# A two-helix minibinder on a Bacteroidales WYL domain-containing protein

The surface this binder covers is largely helical, with nonpolar side chains through the middle and charged groups and loops around the edges. It belongs to a WYL domain-containing protein from Bacteroidales, and the binder, 64 residues long, lays two helices across it.

Target sequence: MLAVTFLPLDLKKRKAMGKLEKCLYIVELLSRGKPMSLREINEHWEYSSFYDGELLPKSFGRYKEYVSAVFAIDIECDKRTNKYYIANPDYIENNALYKYLLSAFHVEALVELAMKHKDCVVLENAPSGVEYLQLILKAIDQGVVIEFDYYSFNKKTVTHQQRIPCFLKTWEQRWYLIAEPLSRKTPTVYALERISNLRLSEERATPSPDIKPQTYFDACFGVNHEVCPPQLIKLKVYGSQVDYIKARPLHESQQEIETGEGWSIFSYWLRPSYNFYQAVLWNREKVEVLEPVEVRNEVREIVERICSYYIK

Starting binder: GKLSKRDEKMLMAMAQLVQRTEDRLERAEKSGGSPQEIQILRVALNQLRILLDPFIKELDKALQ

Here is the predicted structure of the unmutated complex.
Amino acid sequence: MLAVTFLPLDLKKRKAMGKLEKCLYIVELLSRGKPMSLREINEHWEYSSFYDGELLPKSFGRYKEYVSAVFAIDIECDKRTNKYYIANPDYIENNALYKYLLSAFHVEALVELAMKHKDCVVLENAPSGVEYLQLILKAIDQGVVIEFDYYSFNKKTVTHQQRIPCFLKTWEQRWYLIAEPLSRKTPTVYALERISNLRLSEERATPSPDIKPQTYFDACFGVNHEVCPPQLIKLKVYGSQVDYIKARPLHESQQEIETGEGWSIFSYWLRPSYNFYQAVLWNREKVEVLEPVEVRNEVREIVERICSYYIK
Amino acid sequence: GKLSKRDEKMLMAMAQLVQRTEDRLERAEKSGGSPQEIQILRVALNQLRILLDPFIKELDKALQ
């Protein structure tokens, strides 16, 4: 609730913000672990969208002082090499908030390089609807109802919606809005890519207090909100897929509970749903549901249907 | 509790990054920027906004 209040900020104080952006650029650059001379820093700075001329020793000194005073990050110089480095890197590693901010600045630095090398960069299309995030967060902050058009795949039509925005969730690089109907019945999950013509209304309403963003999807999978009891699910993973599943866990409850030659067994505590079965089947024949039997049988039925398409 | 001055500055910096990328995309779309330029900015904006979710969650922890 309080975090939403700060997101739609007024950035009109550009001079102070410009100094902050330069300071974070320098910290992000040095946080990569390679000590750098001021000349080397300027070589990277030249490609920055913040570039407004070479960083001179006097200006760089002021940025170091600002970084130390504001973020408690100490930039020092090895006088033998004339290379700058972060003297207290443990601070960055132990501050999760700063780590996400640095990740954001890393994205920005790569944008500049990608712009200069467009012919060498191939990108997937970004999902639509991202432009509505600020309006939705503003509506949540102001406690107002939103109106929008929504394309329903089930109905194959566009319908007009009036909803109390509750919170936003990401899953698989896409954005979803959880919104309560004015009737105060069960909230609906809306994919932002299927939203159009979103606007704030003058009607005031705030979410039911029992809708708690941090726990709403506890033991759920993806964006399927289920109310059935959670189950202990065991998956056997074969071959090289074990390493992929370990590197990118299927669910936050994942635990490796047994290993063998050419396989591992992982446990999960979750409510099975459409998105869960999609995730299991994404792994083709490399993943087998061991238990519970109801979940195993659901996968069997899906695979039998798939098999029927190919057996003649 | 209350957000520290440092946490407020980090929030302002994150918001400024998102706003700056949004402004660049809007200008590219209005001025007929290349399709590749627009695609780079859209991908970047999506990545920045995905980073907002865990960032906000960490701010919420600081208030508890």

Nothing here has been measured: every structure and every effect on binding is computed. Each round makes substitutions in the working design, the best binder so far, and is judged against it.

## Round 1: T21Y and L51Y

T21Y with L51Y is expected to weaken binding greatly. In the starting design, T21 on helix 1 hydrogen bonds to target E108, and L51 on helix 2 lies against target S103 and A104. The variant has no reliable modelled placement. Crowding by either ring is plausible, and neither is kept.

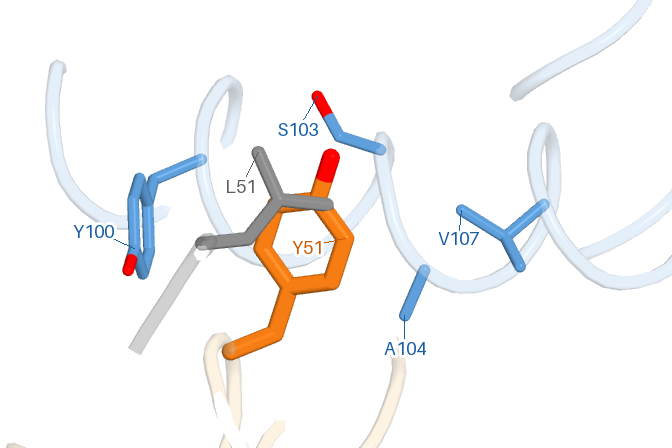
L51Y near target Y100, S103, A104 and V107, with the old side chain gray, the new one orange and target residues blue. The close-ups each come from a single predicted structure, whose polar contacts are dashed; the text counts only contacts that most of the models share.

## Round 2: R20S and L63M

Adding R20S and L63M should make binding tighter. On helix 1, serine gives up arginine's salt bridges to target E108 and E112, while M63, at the end of helix 2, loses leucine's contact with target L2. Binder L17 newly reaches target L20, but the contacts do not explain the gain. Both substitutions enter the working design.

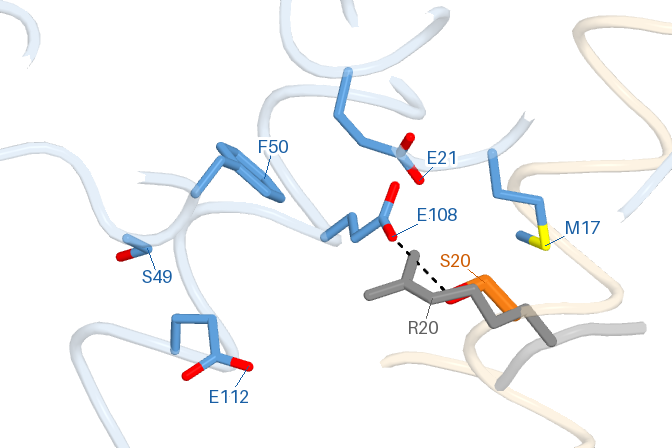
R20S beside target F50, E108 and E112.

## Round 3: L17I and Q39E

With L17I and Q39E, the binder is predicted to bind more weakly than the working design. Isoleucine on helix 1 trades target F105 for E108. On helix 2, residue 39 still hydrogen bonds to the target loop around N125, but now brings a negative charge near target E124, a possible cost. Both are dropped.

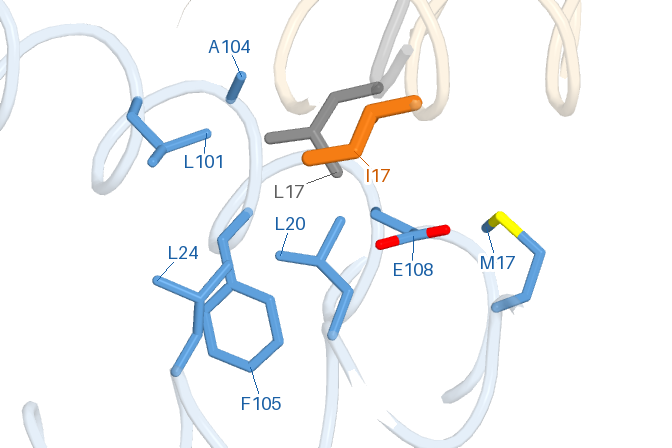
L17I among target L20, A104, F105 and E108.

## Round 4: D23K and D53M

D23K with D53M is expected to weaken binding. Lysine on helix 1 removes a salt bridge to target R14 and puts a like charge in its place. Methionine on helix 2 settles against target W175, which aspartate only grazed. The lost charge pair may outweigh that nonpolar contact, and the working design stands.

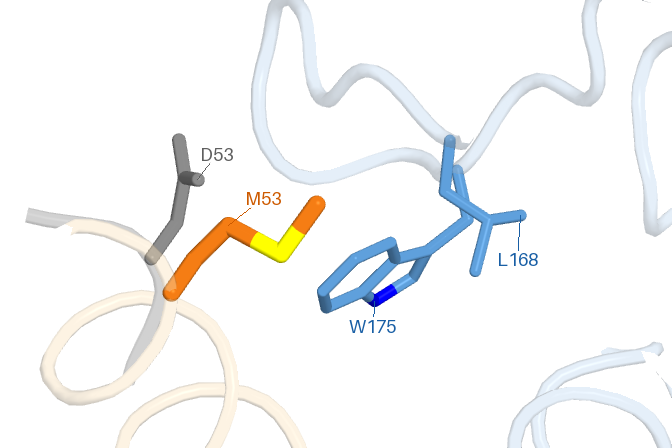
D53M near target L168 and W175.

## Round 5: L11Y and S20R

Adding L11Y and S20R, both on helix 1, should strengthen binding. Residue 11 moves from target F6 to L7. The restored arginine, far longer than serine, forms a salt bridge with target E21, hydrogen bonds to S49 and rests against F50. Both are kept. Since designs improve both on losing and on regaining R20, its own contribution is unsettled.

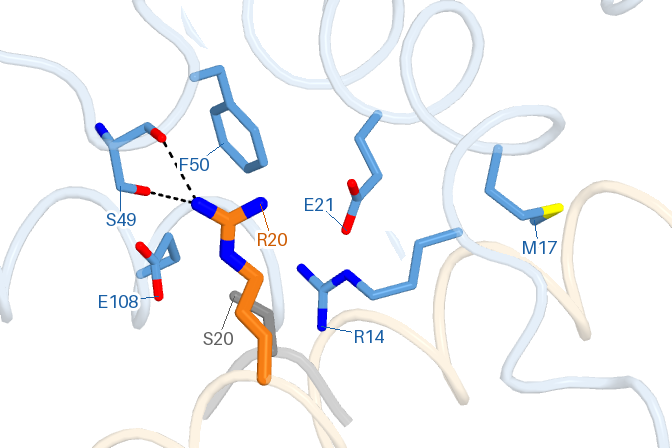
S20R beside target E21, S49 and F50.

## Round 6: L17V and M63L

The binder carrying L17V and M63L is predicted to bind about as strongly as the working design. Valine retains leucine's contacts with target A104, F105 and E108, suggesting that a shorter side chain suffices. L63 touches target M1, where methionine had no stable partner. Neither is adopted.

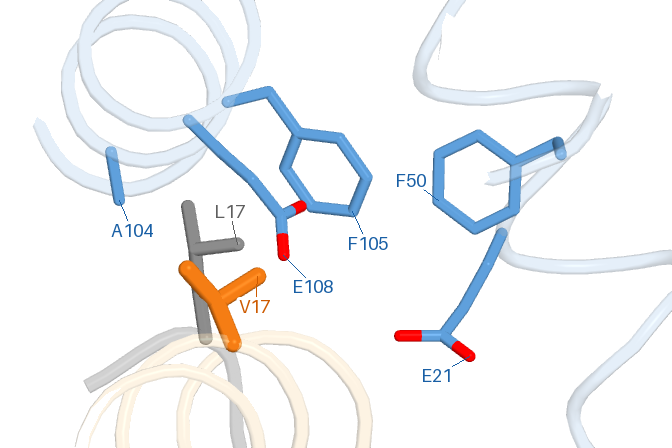
L17V facing target A104, F105 and E108.

## Round 7: K9Y, L52F and P54N

K9Y, L52F and P54N together are expected to leave binding much as it is. On helix 1, tyrosine meets the same target L20, V70 and F71 as lysine. On helix 2, F52 gains target F6, and N54 stays against target Y100, as proline did. These sites appear tolerant, but the working design is unchanged.

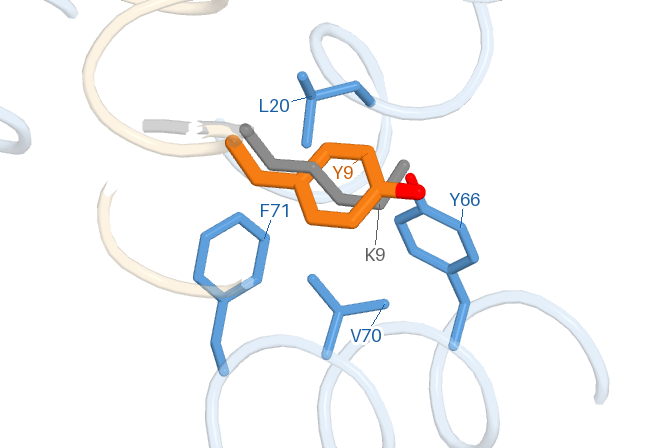
K9Y against target L20, V70 and F71.

## Round 8: L17V, V43R and D53Y

Adding L17V, V43R and D53Y should make binding tighter. V17 again keeps leucine's partners. On helix 2, R43 preserves valine's contacts with target L123 and A126 and adds hydrogen bonds to the backbone of E124 and N125. Residue 53 leaves target W175 to lie along Q134, L137 and K138, hydrogen bonding to D141.

Arginine suits exposed backbone carbonyls, and tyrosine offers a broad ring with a polar tip. These two probably supply the gain, although neither is tested alone. All three substitutions are carried forward.

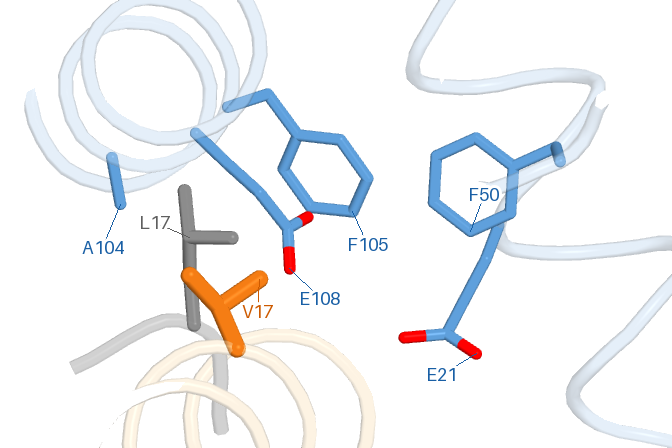
L17V with target A104, F105 and E108 nearby.

## Round 9: A13R, A44Y and R49E

With A13R, A44Y and R49E, predicted binding falls far below that of the working design. Binder A13, on helix 1, had nestled against target L101 and F105. On helix 2, A44 had skimmed target V107 and V111, and R49 had lain along V130, E131 and Q134.

No dependable complex emerges, so the causes are conjecture: bulk at two alanine sites, charge on a nonpolar patch, or an acid beside target E131. All three are discarded.

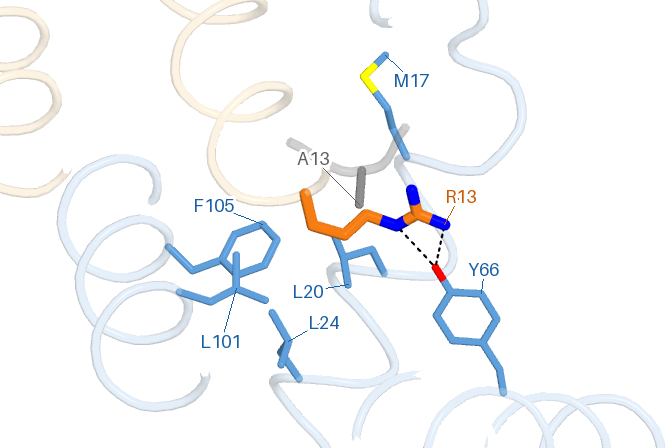
A13R amid target L20, L101 and F105.

## Round 10: I40M and L59F

I40M with L59F, both on helix 2, is expected to weaken binding sharply. Methionine keeps target A114, M115 and L123 but exchanges V111 for V121. Phenylalanine loses leucine's hold on target L2 and L97. Both changes preserve nonpolar character, so shape seems to matter. Neither is retained.

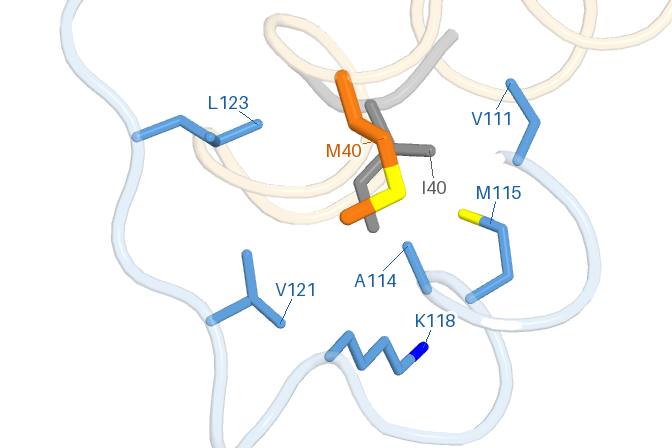
I40M among target V111, A114, M115, V121 and L123.

## Round 11: R49K, L52E and L59R

Adding R49K, L52E and L59R to helix 2 should loosen binding. Lysine touches target L133 in place of V130, E131 and Q134. E52 abandons target V4 and F6, and R59 abandons target L2 and L97, as might happen when charges face oily surfaces. The set is dropped.

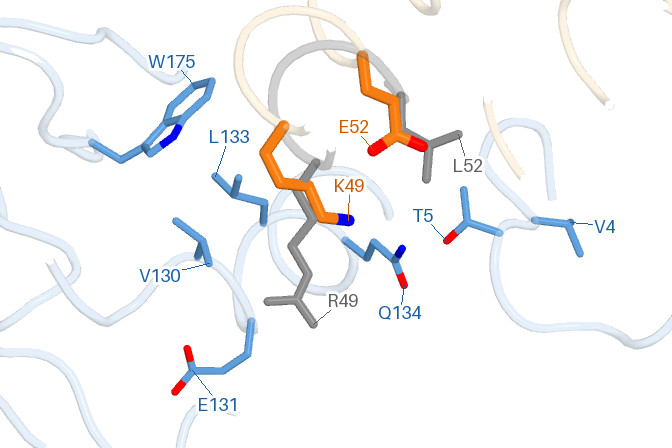
R49K and L52E near target V4, V130, E131, L133 and Q134.

## Round 12: Y11L and M14L

The binder with Y11L and M14L on helix 1 is predicted to bind far more weakly. In the current working design, Y11 lies against target L2 and F6, and leucine reaches neither. M14 spans target Y100, L101 and A104, whereas leucine keeps only L101. Lost reach at either site could be responsible, and both original residues stay.

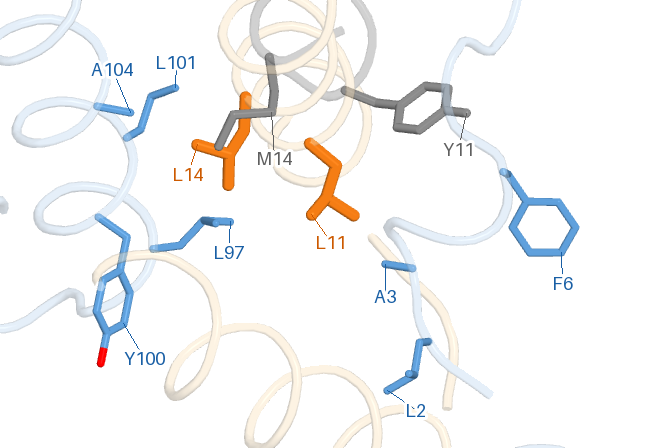
M14L and Y11L near target L2, F6, Y100, L101 and A104.

## Round 13: R6P and A44F

R6P with A44F is expected to weaken binding. Proline, early in helix 1, touches target F71 and A72 but cannot make arginine's hydrogen bond to Y91. F44 contacts target V107, L110 and V111, yet the binder shifts, and its residues 9 and 11 lose target L20 and F6 respectively. The ring may be levering it aside. Neither is kept.

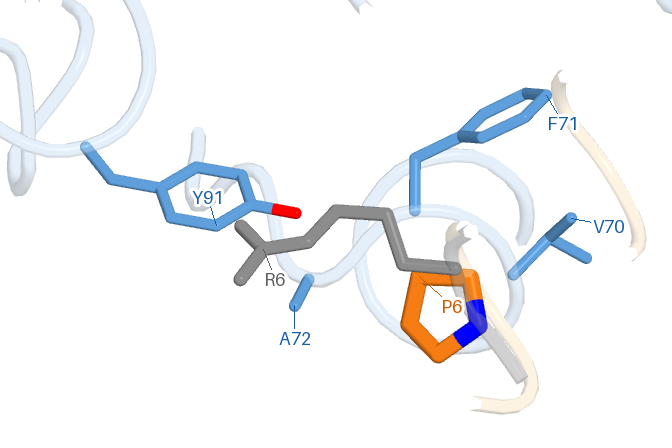
R6P near target F71, A72 and Y91, with the old binder laid onto the new pose.

## Round 14: A13D and I56V

Adding A13D and I56V should make binding much weaker. Aspartate loses target F105 and only brushes L101, while the shorter valine on helix 2 no longer reaches target L2. Shedding water from a carboxylate is costly on a nonpolar surface, and with round 9 this suggests that position 13 resists charge of either sign. Both are set aside.

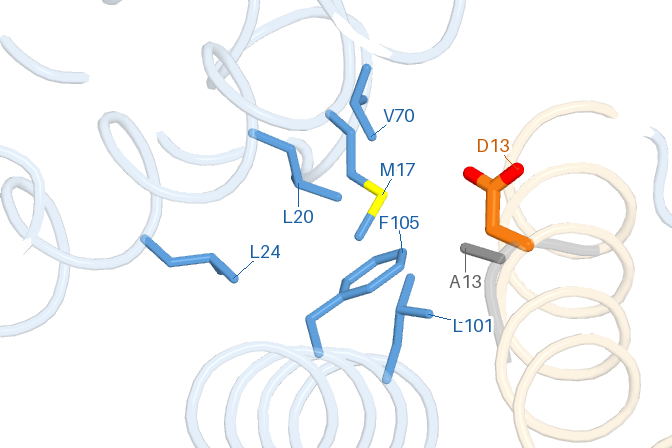
A13D facing target L20, L101 and F105.

## Round 15: N46D and L59M

With N46D and L59M on helix 2, predicted binding is weaker than the working design's. Aspartate still touches target V130 but, lacking asparagine's amide donor, loses the hydrogen bond to the backbone of P127. Methionine keeps target L97 and lets go of L2. Either loss could account for the result, and neither change is adopted.

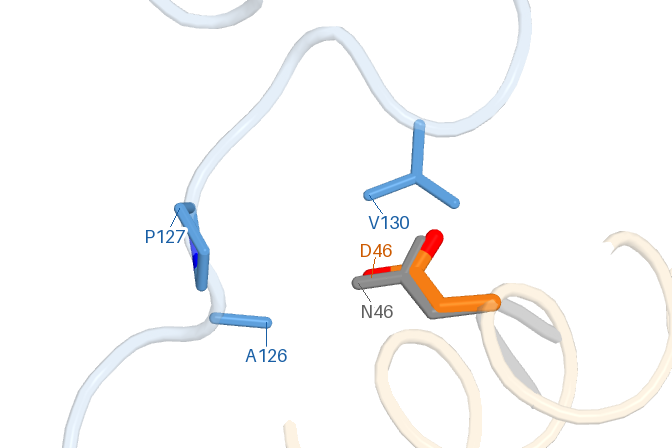
N46D beside target A126, P127 and V130.

## Round 16: L3H, Y11V and V18E

L3H, Y11V and V18E together are expected to weaken binding. Histidine in the binder's opening loop loses target L2. On helix 1, V11 loses target L2 and F6, and E18 also leaves F6. Each removes nonpolar cover from the target's N-terminal segment, a likely shared cause. None is carried forward.

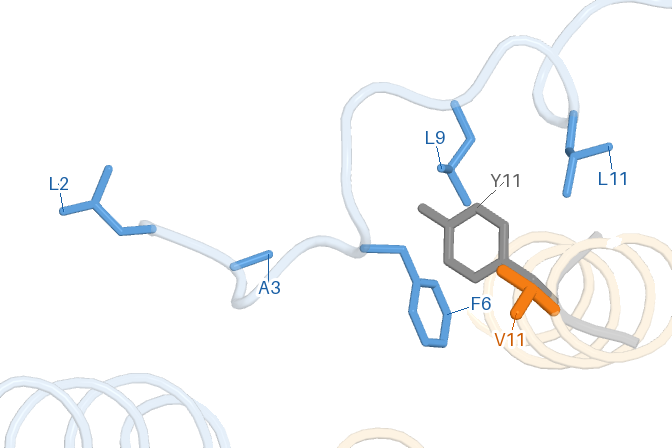
Y11V near target L2, F6 and L11.

## Round 17: L48V and E58I

Adding L48V and E58I to helix 2 should make binding weaker. Residue 48 still meets target A104 and V107, and residue 58 still meets target A96, L97 and Y100, so these contacts offer no explanation. Both new residues are β-branched and may favor a helix less. The working design stays.

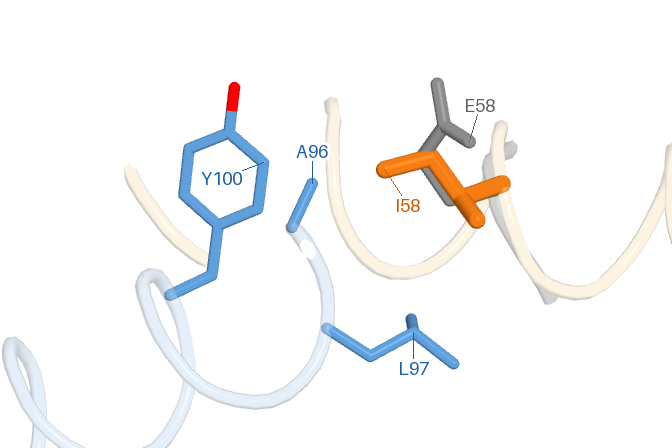
E58I against target A96, L97 and Y100, with the old binder laid onto the new pose.

## The resulting binder

The best design is that of round 8, which differs from the start by L11Y, L17V, V43R, D53Y and L63M. It is predicted to bind far more strongly than the starting binder, with a confidently modelled interface.

Final binder: GKLSKRDEKMYMAMAQVVQRTEDRLERAEKSGGSPQEIQILRRALNQLRILLYPFIKELDKAMQ

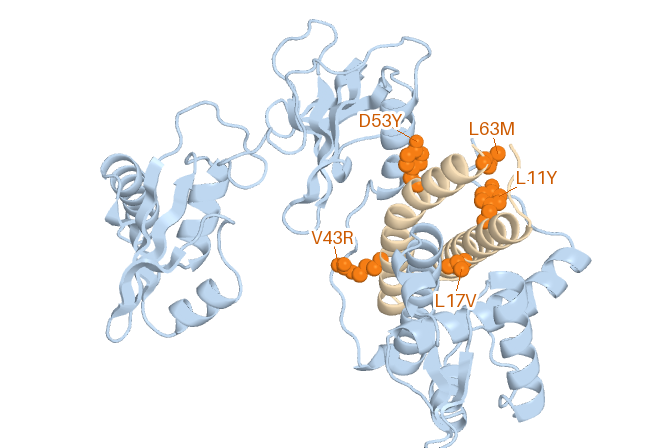
The whole final complex, with the target pale blue, the binder pale orange and side chains that differ from the start as orange spheres.

## What the target wants

The predictions favor a closely fitted nonpolar core along the target helix from L97 to M115. The binder supplies it with a small alanine at 13, a long methionine at 14, valine or leucine at 17, isoleucine at 40 and leucines at 48, 51 and 59. Binder L3, Y11, V18, L52 and I56 cover the target's nonpolar N-terminal segment.

Around the edges, the favored design uses hydrogen bond donors: R6 for target Y91, R43 and N46 for the backbone from target E124 to P127, and Y53 for target D141. Binder R20 and R24 meet target glutamates, though the need for R20 is uncertain.

Because substitutions come in groups, single-site lessons remain inferences. The predictions argue against charge at binder positions 13, 52 and 59, aromatic bulk at 44, 51 and 59, acids at 39, 46 and 49, and smaller side chains in place of Y11. Even conservative nonpolar swaps deserve caution, since this surface appears sensitive to shape as well as chemistry.